# Recognition of a Bacillota thioesterase domain by a minibinder

The target is a thioesterase domain-containing protein from Bacillota.

Target sequence: MSAANETAALLRRRIAQVSELAPGSIGDMLHFELLDCDPEAGDYFLSCRTADWMRNPAGTLHGGLCATVLDQAMGIIPYCLKTEAGIAPTVQLSVNYHRPLNPGAEVVIKAHVVSVSRSLITLSAEAWPKEAPGKLCLSGTGLYLWKPAHL

Starting binder sequence: SIKDMLLELARATGDERAVEAVEKAFEEGDSAALAFLIDYLKGKLSKEEMVEAVEEIAENHPEFSPMQVMMILEQAREMFKRR

Predicted starting complex, target first:
Amino acid sequence: MSAANETAALLRRRIAQVSELAPGSIGDMLHFELLDCDPEAGDYFLSCRTADWMRNPAGTLHGGLCATVLDQAMGIIPYCLKTEAGIAPTVQLSVNYHRPLNPGAEVVIKAHVVSVSRSLITLSAEAWPKEAPGKLCLSGTGLYLWKPAHL
Amino acid sequence: SIKDMLLELARATGDERAVEAVEKAFEEGDSAALAFLIDYLKGKLSKEEMVEAVEEIAENHPEFSPMQVMMILEQAREMFKRR
């Protein structure tokens, strides 16, 4: 089995665990899926589904929920980068809003591994509506602290 | 530590032989036994008992929430199966 196939299987298992262990959590409600990954390039493509309740007063996807989409998509990636058990809480999250997203849209997120150290994982992300590839709506960065559970 | 979490889980079942088995499996580095014991201990507890056990474990390991303890135990099970 190729390294990409093993990584994809692990990420799909971690995504499923969010729903299994935390039903009704925001990560569960967004219905994330892994579309593709290229671990050698550090590129991971996910999708999620947004809903009408996520709208801001202007009727577009609430900026805080946009940040949540990026944070959830990037935050699962550390679990395939570390071989030990642990957790990866968010330390810093930065989001740029280029174009509005519509509530109810399916959103594609490209997460890119920027750097990996013993305790810190830096990712970047870009997001666009699935039906308009390349129409950049969000970009951002995330910093995740690896906290191992030692044997 | 994962060892401490497993011992606490074993104690929650009330099965002293399970506690001894966890200690022995760690001492001997018996990964297959540890993977089996995680499944065994989970099967000994009802859903409600597991929630209570994990909440108590999380109190002793304040760096982790109860949900994170559950995730770590599953990660450990997967890790032990690979060895």

All structures and outcomes here are computed predictions of the interface, untested by experiment.

## The fifth binder helix and target Ile87

The starting binder serves as the reference, and the first design makes the substitutions Gln68→Tyr + Ile72→Tyr. Both original residues lie in the binder's fifth helix and rest against target Ile87, with Ile72 also meeting target Ala149. When the pair is modeled, the complex is severely destabilized. No reliable binding arrangement emerges, perhaps because two aromatic rings crowd this loop surface.

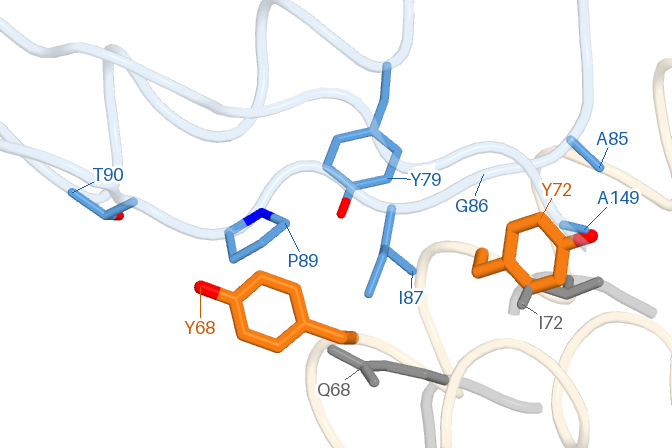
Ile72→Tyr and Gln68→Tyr near target Gly86, Ile87 and Ala149, with old side chains gray, new ones orange and target residues blue. Only one of the repeated predictions is pictured each time, with dashes for its possible hydrogen bonds; a bond that most other predictions lack is treated as absent in the text.

Next comes Met71→Ile + Glu74→Met + Met79→Glu + Arg82→Glu. Binder Met71 lies against target Tyr79 and Ile87, Glu74 grazes target Gln17, Met79 skims target Thr83 and Leu151, and Arg82 sits near the like-charged target Arg13. Should the binder carry this set, its predicted affinity will fall steeply. The model cannot place it with confidence. A shorter, branched residue at 71 may lack reach, but any of the four could be responsible.

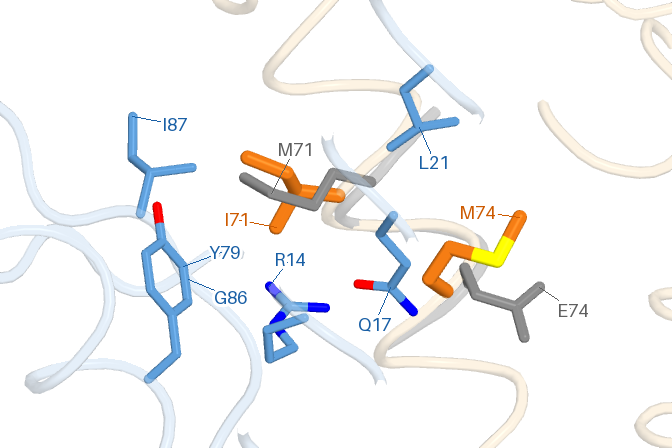
Met71→Ile and Glu74→Met near target Gln17, Leu21, Tyr79 and Ile87.

In Ile2→Val + Met67→Phe + Gln68→Glu + Glu78→Asp, the original Ile2 lies along target Ala149, His150 and Leu151. Met67 covers target Leu21 and Ala22, Gln68 meets target Ile87, and Glu78 forms salt bridges with target Arg13 and Arg14 and a hydrogen bond with target Gln17. The predicted verdict is an equivalent binder, so the reference stands. The new residues keep nearly the same partners, which probably explains the tolerance. Val2 preserves a backbone hydrogen bond to target His150, and Asp78 retains the salt bridges while losing the bond to target Gln17.

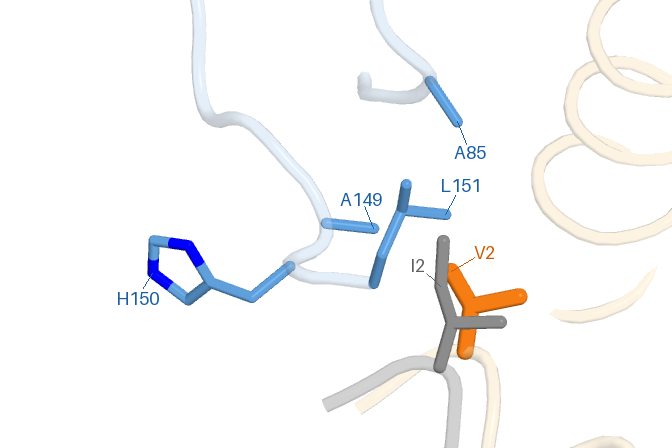
Ile2→Val beside target Ala149, His150 and Leu151.

Ser1→Trp + Ile72→Tyr alters the binder's first residue, which brushes target His150 and Leu151, and the isoleucine against target Ile87 and Ala149. With these in place, the binder is predicted to fall far short of the reference. It finds no dependable position. Tyr72 is shared with the first design, which casts suspicion on it without clearing Trp1.

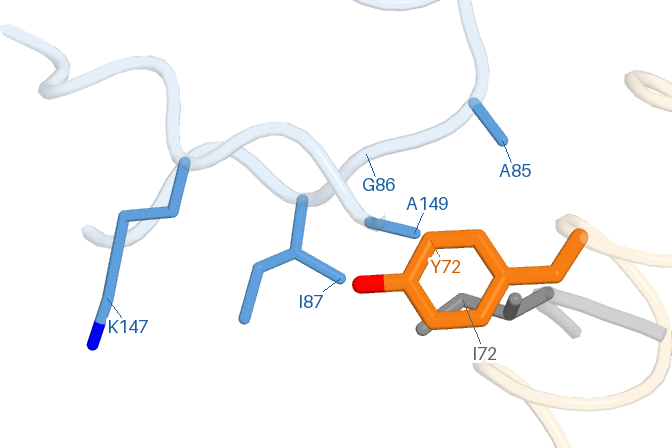
Ile72→Tyr near target Gly86, Ile87 and Ala149.

## The target loops around Ala85 and Leu151

Ala76→Gln + Met79→Ile replaces a binder alanine with no lasting target contact and the methionine that skims target Thr83 and Leu151. Modeling shows a stabilized complex, and this design becomes the reference. Gln76 reaches target Leu151, while Ile79 settles against target Glu84 and Ala85. A longer side chain at 76 and a compact hydrophobic one at 79 plausibly fill out this edge, though their contributions cannot be separated.

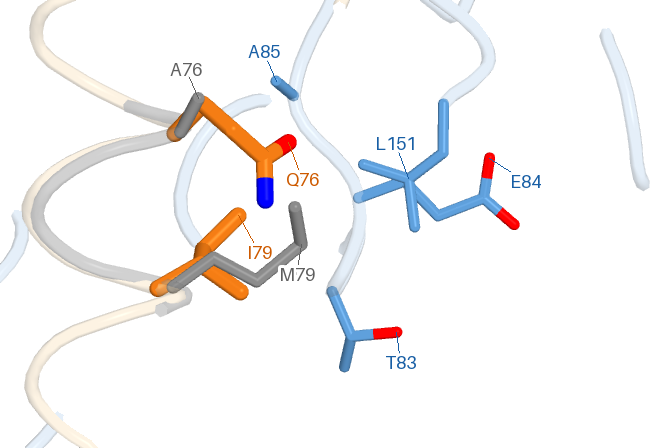
Met79→Ile and Ala76→Gln beside target Thr83, Glu84, Ala85 and Leu151.

Ser1→Trp + Gln68→Val revisits the serine near target His150 and Leu151 and the glutamine on target Ile87. If the binder carries both, its affinity is expected to drop sharply. The predicted placement becomes unreliable. Tryptophan may be too bulky at the terminus, or position 68 may need a polar tip despite its hydrophobic neighbor.

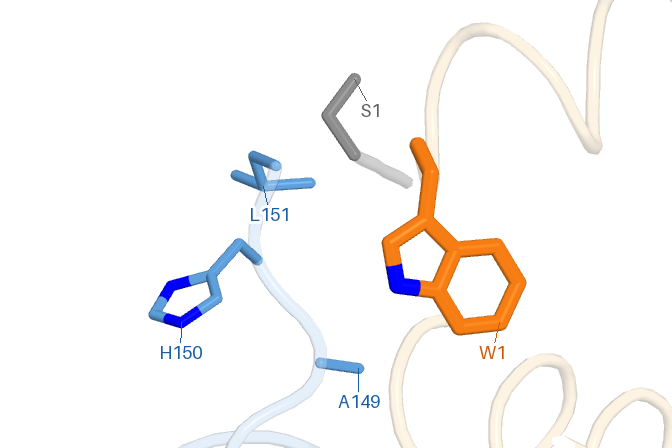
Ser1→Trp beside target Ala149, His150 and Leu151.

Phe64→Ile + Gln76→Lys changes a binder loop residue that spans target Ile87 and Ala149, together with the glutamine on target Leu151. The computed verdict is a badly impaired binder. With no trustworthy complex to inspect, loss of the broad aromatic surface is a plausible cause, as is the added charge.

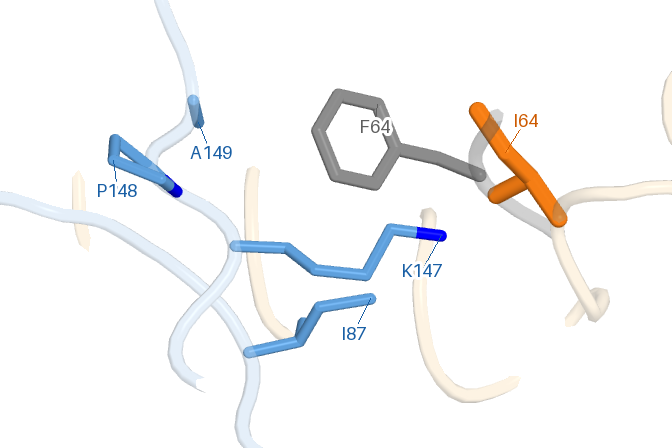
Phe64→Ile near target Ile87, Lys147, Pro148 and Ala149.

## The target arginines and their surroundings

The next design is Phe26→Leu + Ile72→Leu + Glu74→Gln + Glu78→His. Binder Phe26 and Glu74 lightly touch target Leu151 and Gln17, respectively. Ile72 fits against target Gly86, Ile87 and Ala149, and Glu78 pairs with target Arg13 and Arg14. So substituted, the binder appears in the prediction to underperform the reference by a wide margin. Its placement is uncertain. Removing two acids near the arginines probably sacrifices attraction, and leucine may fit differently at 72.

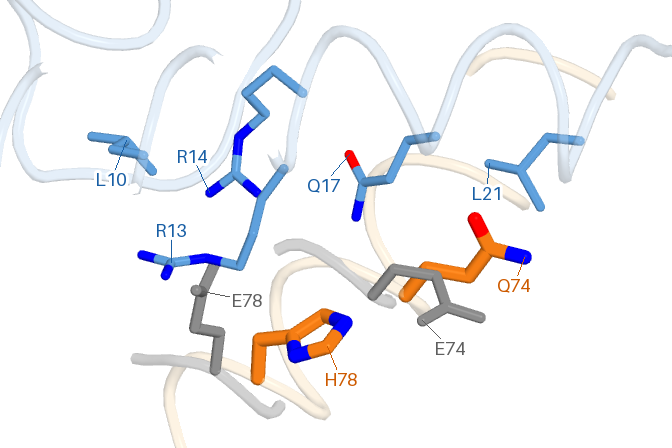
Glu78→His and Glu74→Gln, overlaid on the earlier design's pose, near target Arg13, Arg14 and Gln17.

Phe64→Met + Glu78→Asp again alters the ring on target Ile87 and Ala149 and the acid facing target Arg13 and Arg14. When these substitutions are modeled, the complex is destabilized. Asp78 keeps both salt bridges and binder Glu74 gains one to target Arg13, but Met64 only grazes target Ile87. Since Asp78 was tolerated earlier, the lost packing at 64 is the likelier cause.

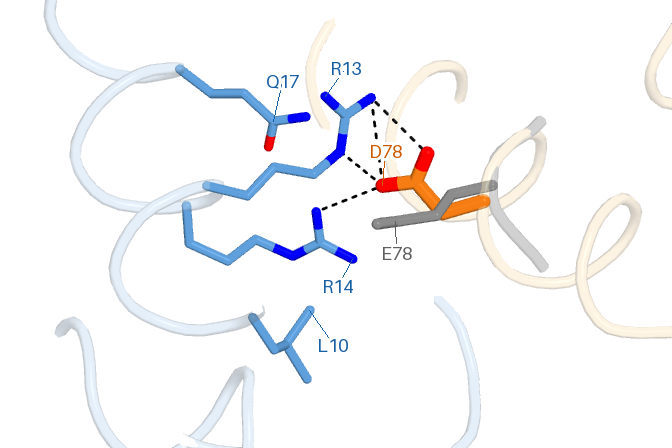
Glu78→Asp near target Leu10, Arg13, Arg14 and Gln17.

Phe64→Val + Gln75→Arg combines the same loop position with a glutamine that nestles among target Arg14, Tyr79 and Ala85 and hydrogen-bonds to the backbone of target Gly86. Should the binder carry this pair, its predicted affinity will plunge. No convincing complex results. Valine offers little of the ring's surface, and arginine would bring positive charge toward target Arg14, so both could contribute.

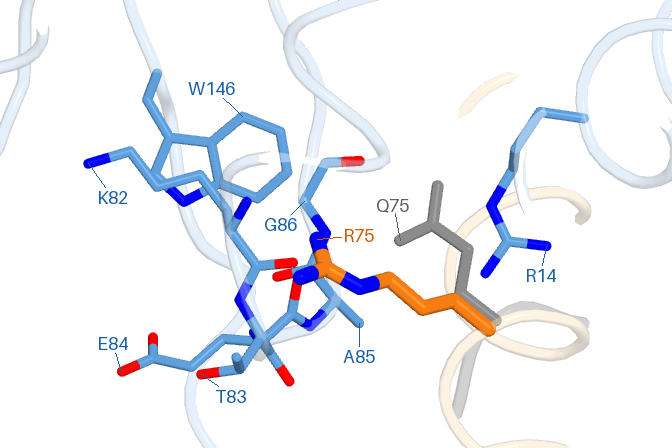
Gln75→Arg, overlaid on the earlier design's pose, near target Arg14, Ala85 and Gly86.

## The target helix around Leu21 and the periphery

In Lys3→Arg + Gln68→Asp + Met71→Phe + Glu78→Asp, the original Lys3 brushes target Leu151 and Gln68 meets target Ile87. Met71 now lies on target Leu21 and Tyr79, and Glu78 pairs with the two target arginines. The predicted verdict is an improved binder, which becomes the reference. Phe71 spreads across target Arg14, Gln17, Val18 and Leu21. Asp78 pairs with target Arg13 and hydrogen-bonds to target Gln17, while Arg3 and Asp68 keep their predecessors' partners. The ring's wider coverage is an attractive explanation, although no design isolates it.

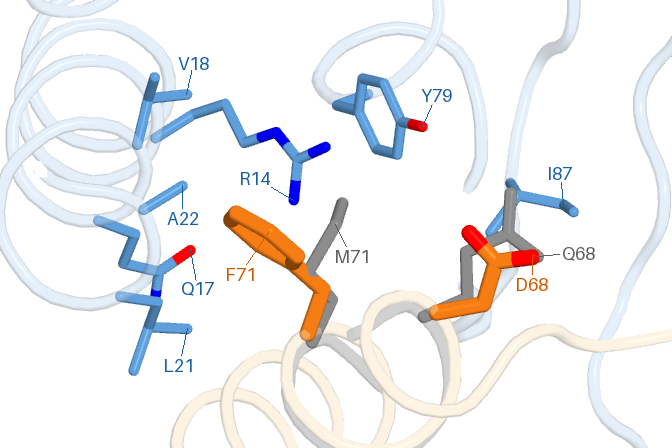
Met71→Phe and Gln68→Asp near target Arg14, Val18, Leu21, Tyr79 and Ile87.

Ser1→Asn + Ile72→His changes the terminal serine near target His150 and Leu151 and the isoleucine on target Gly86, Ile87 and Ala149. With both in place, the binder is predicted to trail the reference badly. The model offers no secure placement. Every replacement of Ile72 has accompanied such a result, suggesting a close steric fit, though always alongside other substitutions.

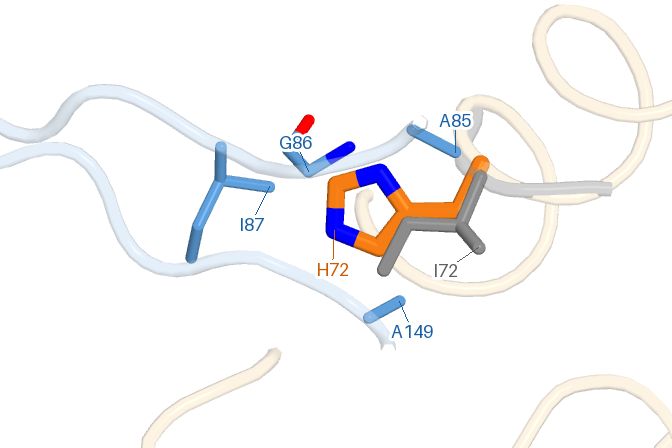
Ile72→His, overlaid on the earlier design's pose, near target Gly86, Ile87 and Ala149.

Met67→Phe + Arg77→His replaces a methionine on target Leu21 and an arginine close to target Arg13. In the model, the complex is stabilized, and this design is the new reference. Phe67 covers target Val18, Leu21 and Ala22, while His77 makes no persistent target contact. Broader hydrophobic packing and relief of charge repulsion may both help. Phe67 appeared earlier in a design with no net gain, so its value may depend on neighbors such as binder Phe71.

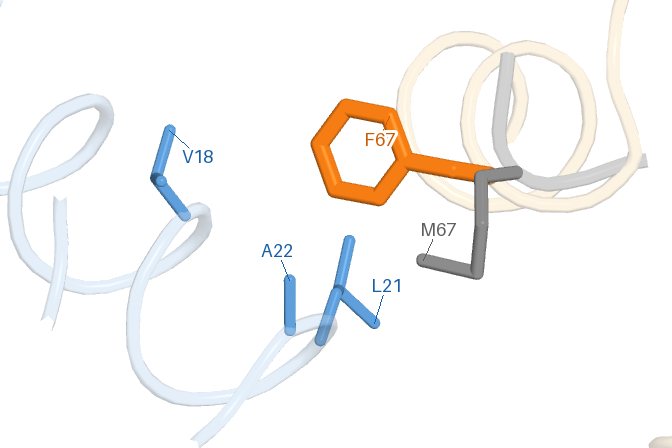
Met67→Phe beside target Val18, Leu21 and Ala22.

Ala33→Lys + Glu56→Lys affects the binder's third and fourth helices, at positions without steady target contact. Should the binder carry them, its predicted affinity will hold about steady. Neither lysine engages the target, which probably explains the indifference, and the reference is kept.

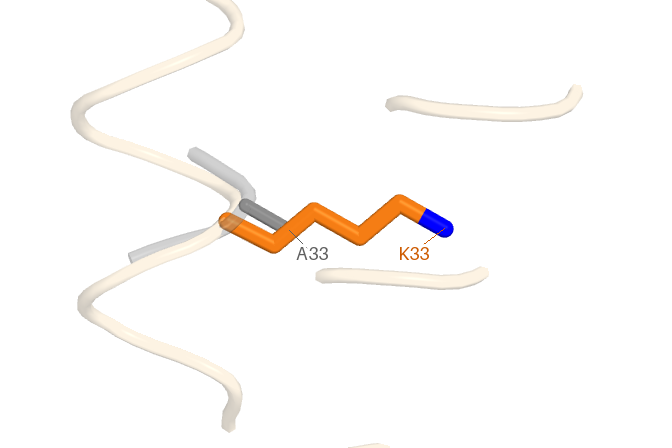
Ala33→Lys, with no target residue close enough to be drawn.

Phe71→Val + Asp78→Tyr replaces the ring lying on target Arg14, Gln17, Val18, Leu21 and Tyr79, and the acid bound to target Arg13, Arg14 and Gln17. The computed verdict is an impaired binder. Val71 reaches only target Arg14 and Tyr79. Tyr78 touches target Leu10 and hydrogen-bonds to target Glu6, which also pairs with binder Arg82. These gains apparently fail to offset the lost packing and arginine salt bridges.

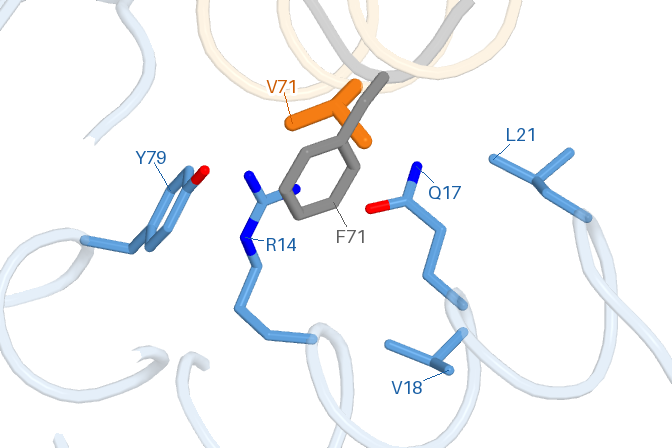
Phe71→Val near target Arg14, Gln17, Val18, Leu21 and Tyr79.

Phe71→Lys + Asp78→Glu changes the same ring on the target helix and the same partner of the target arginines. With these in place, the binder is predicted to do far worse than the reference. No reliable complex forms in the model. Glutamate served at 78 in earlier references, so the likelier culprit is lysine, which would put charge on a largely hydrophobic patch near target Arg14.

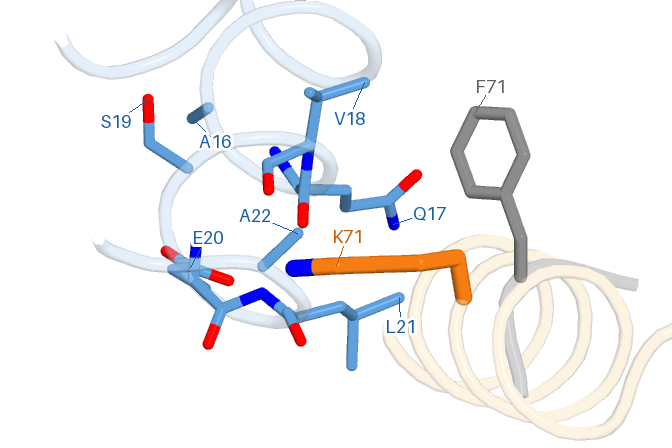
Phe71→Lys, overlaid on the earlier design's pose, near target Gln17, Val18, Leu21 and Ala22.

## What the target asks of a binder

The best design carries Lys3→Arg + Met67→Phe + Gln68→Asp + Met71→Phe + Ala76→Gln + Arg77→His + Glu78→Asp + Met79→Ile. Its interface is modeled with confidence, and it is predicted to bind far better than the starting binder.

Final binder sequence: SIRDMLLELARATGDERAVEAVEKAFEEGDSAALAFLIDYLKGKLSKEEMVEAVEEIAENHPEFSPFDVMFILEQQHDIFKRR

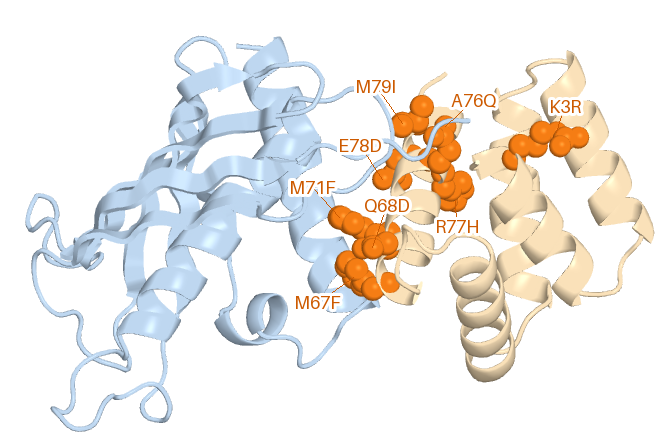
The final complex, with the target pale blue, the binder pale orange and side chains that differ from the start as orange spheres.

The predictions favor phenylalanines at binder positions 67 and 71, over target Val18 and Leu21, and an acid at 78 facing target Arg13 and Arg14. Around target Ile87, they favor keeping Phe64 and Ile72, with a polar or acidic residue at 68. Binder Gln75 supplies a hydrogen bond to the target backbone, Ile79 covers target Glu84 and Ala85, and Gln76 can reach target Leu151. Isoleucine or valine at binder position 2 lies along the target's tail.

The predictions disfavor nonaromatic replacements at 64, branched or charged residues at 71, rings at 72, loss of the acid at 78 and, more tentatively, positive charge near the target arginines. Because every design combines substitutions, these preferences remain inferences about individual positions.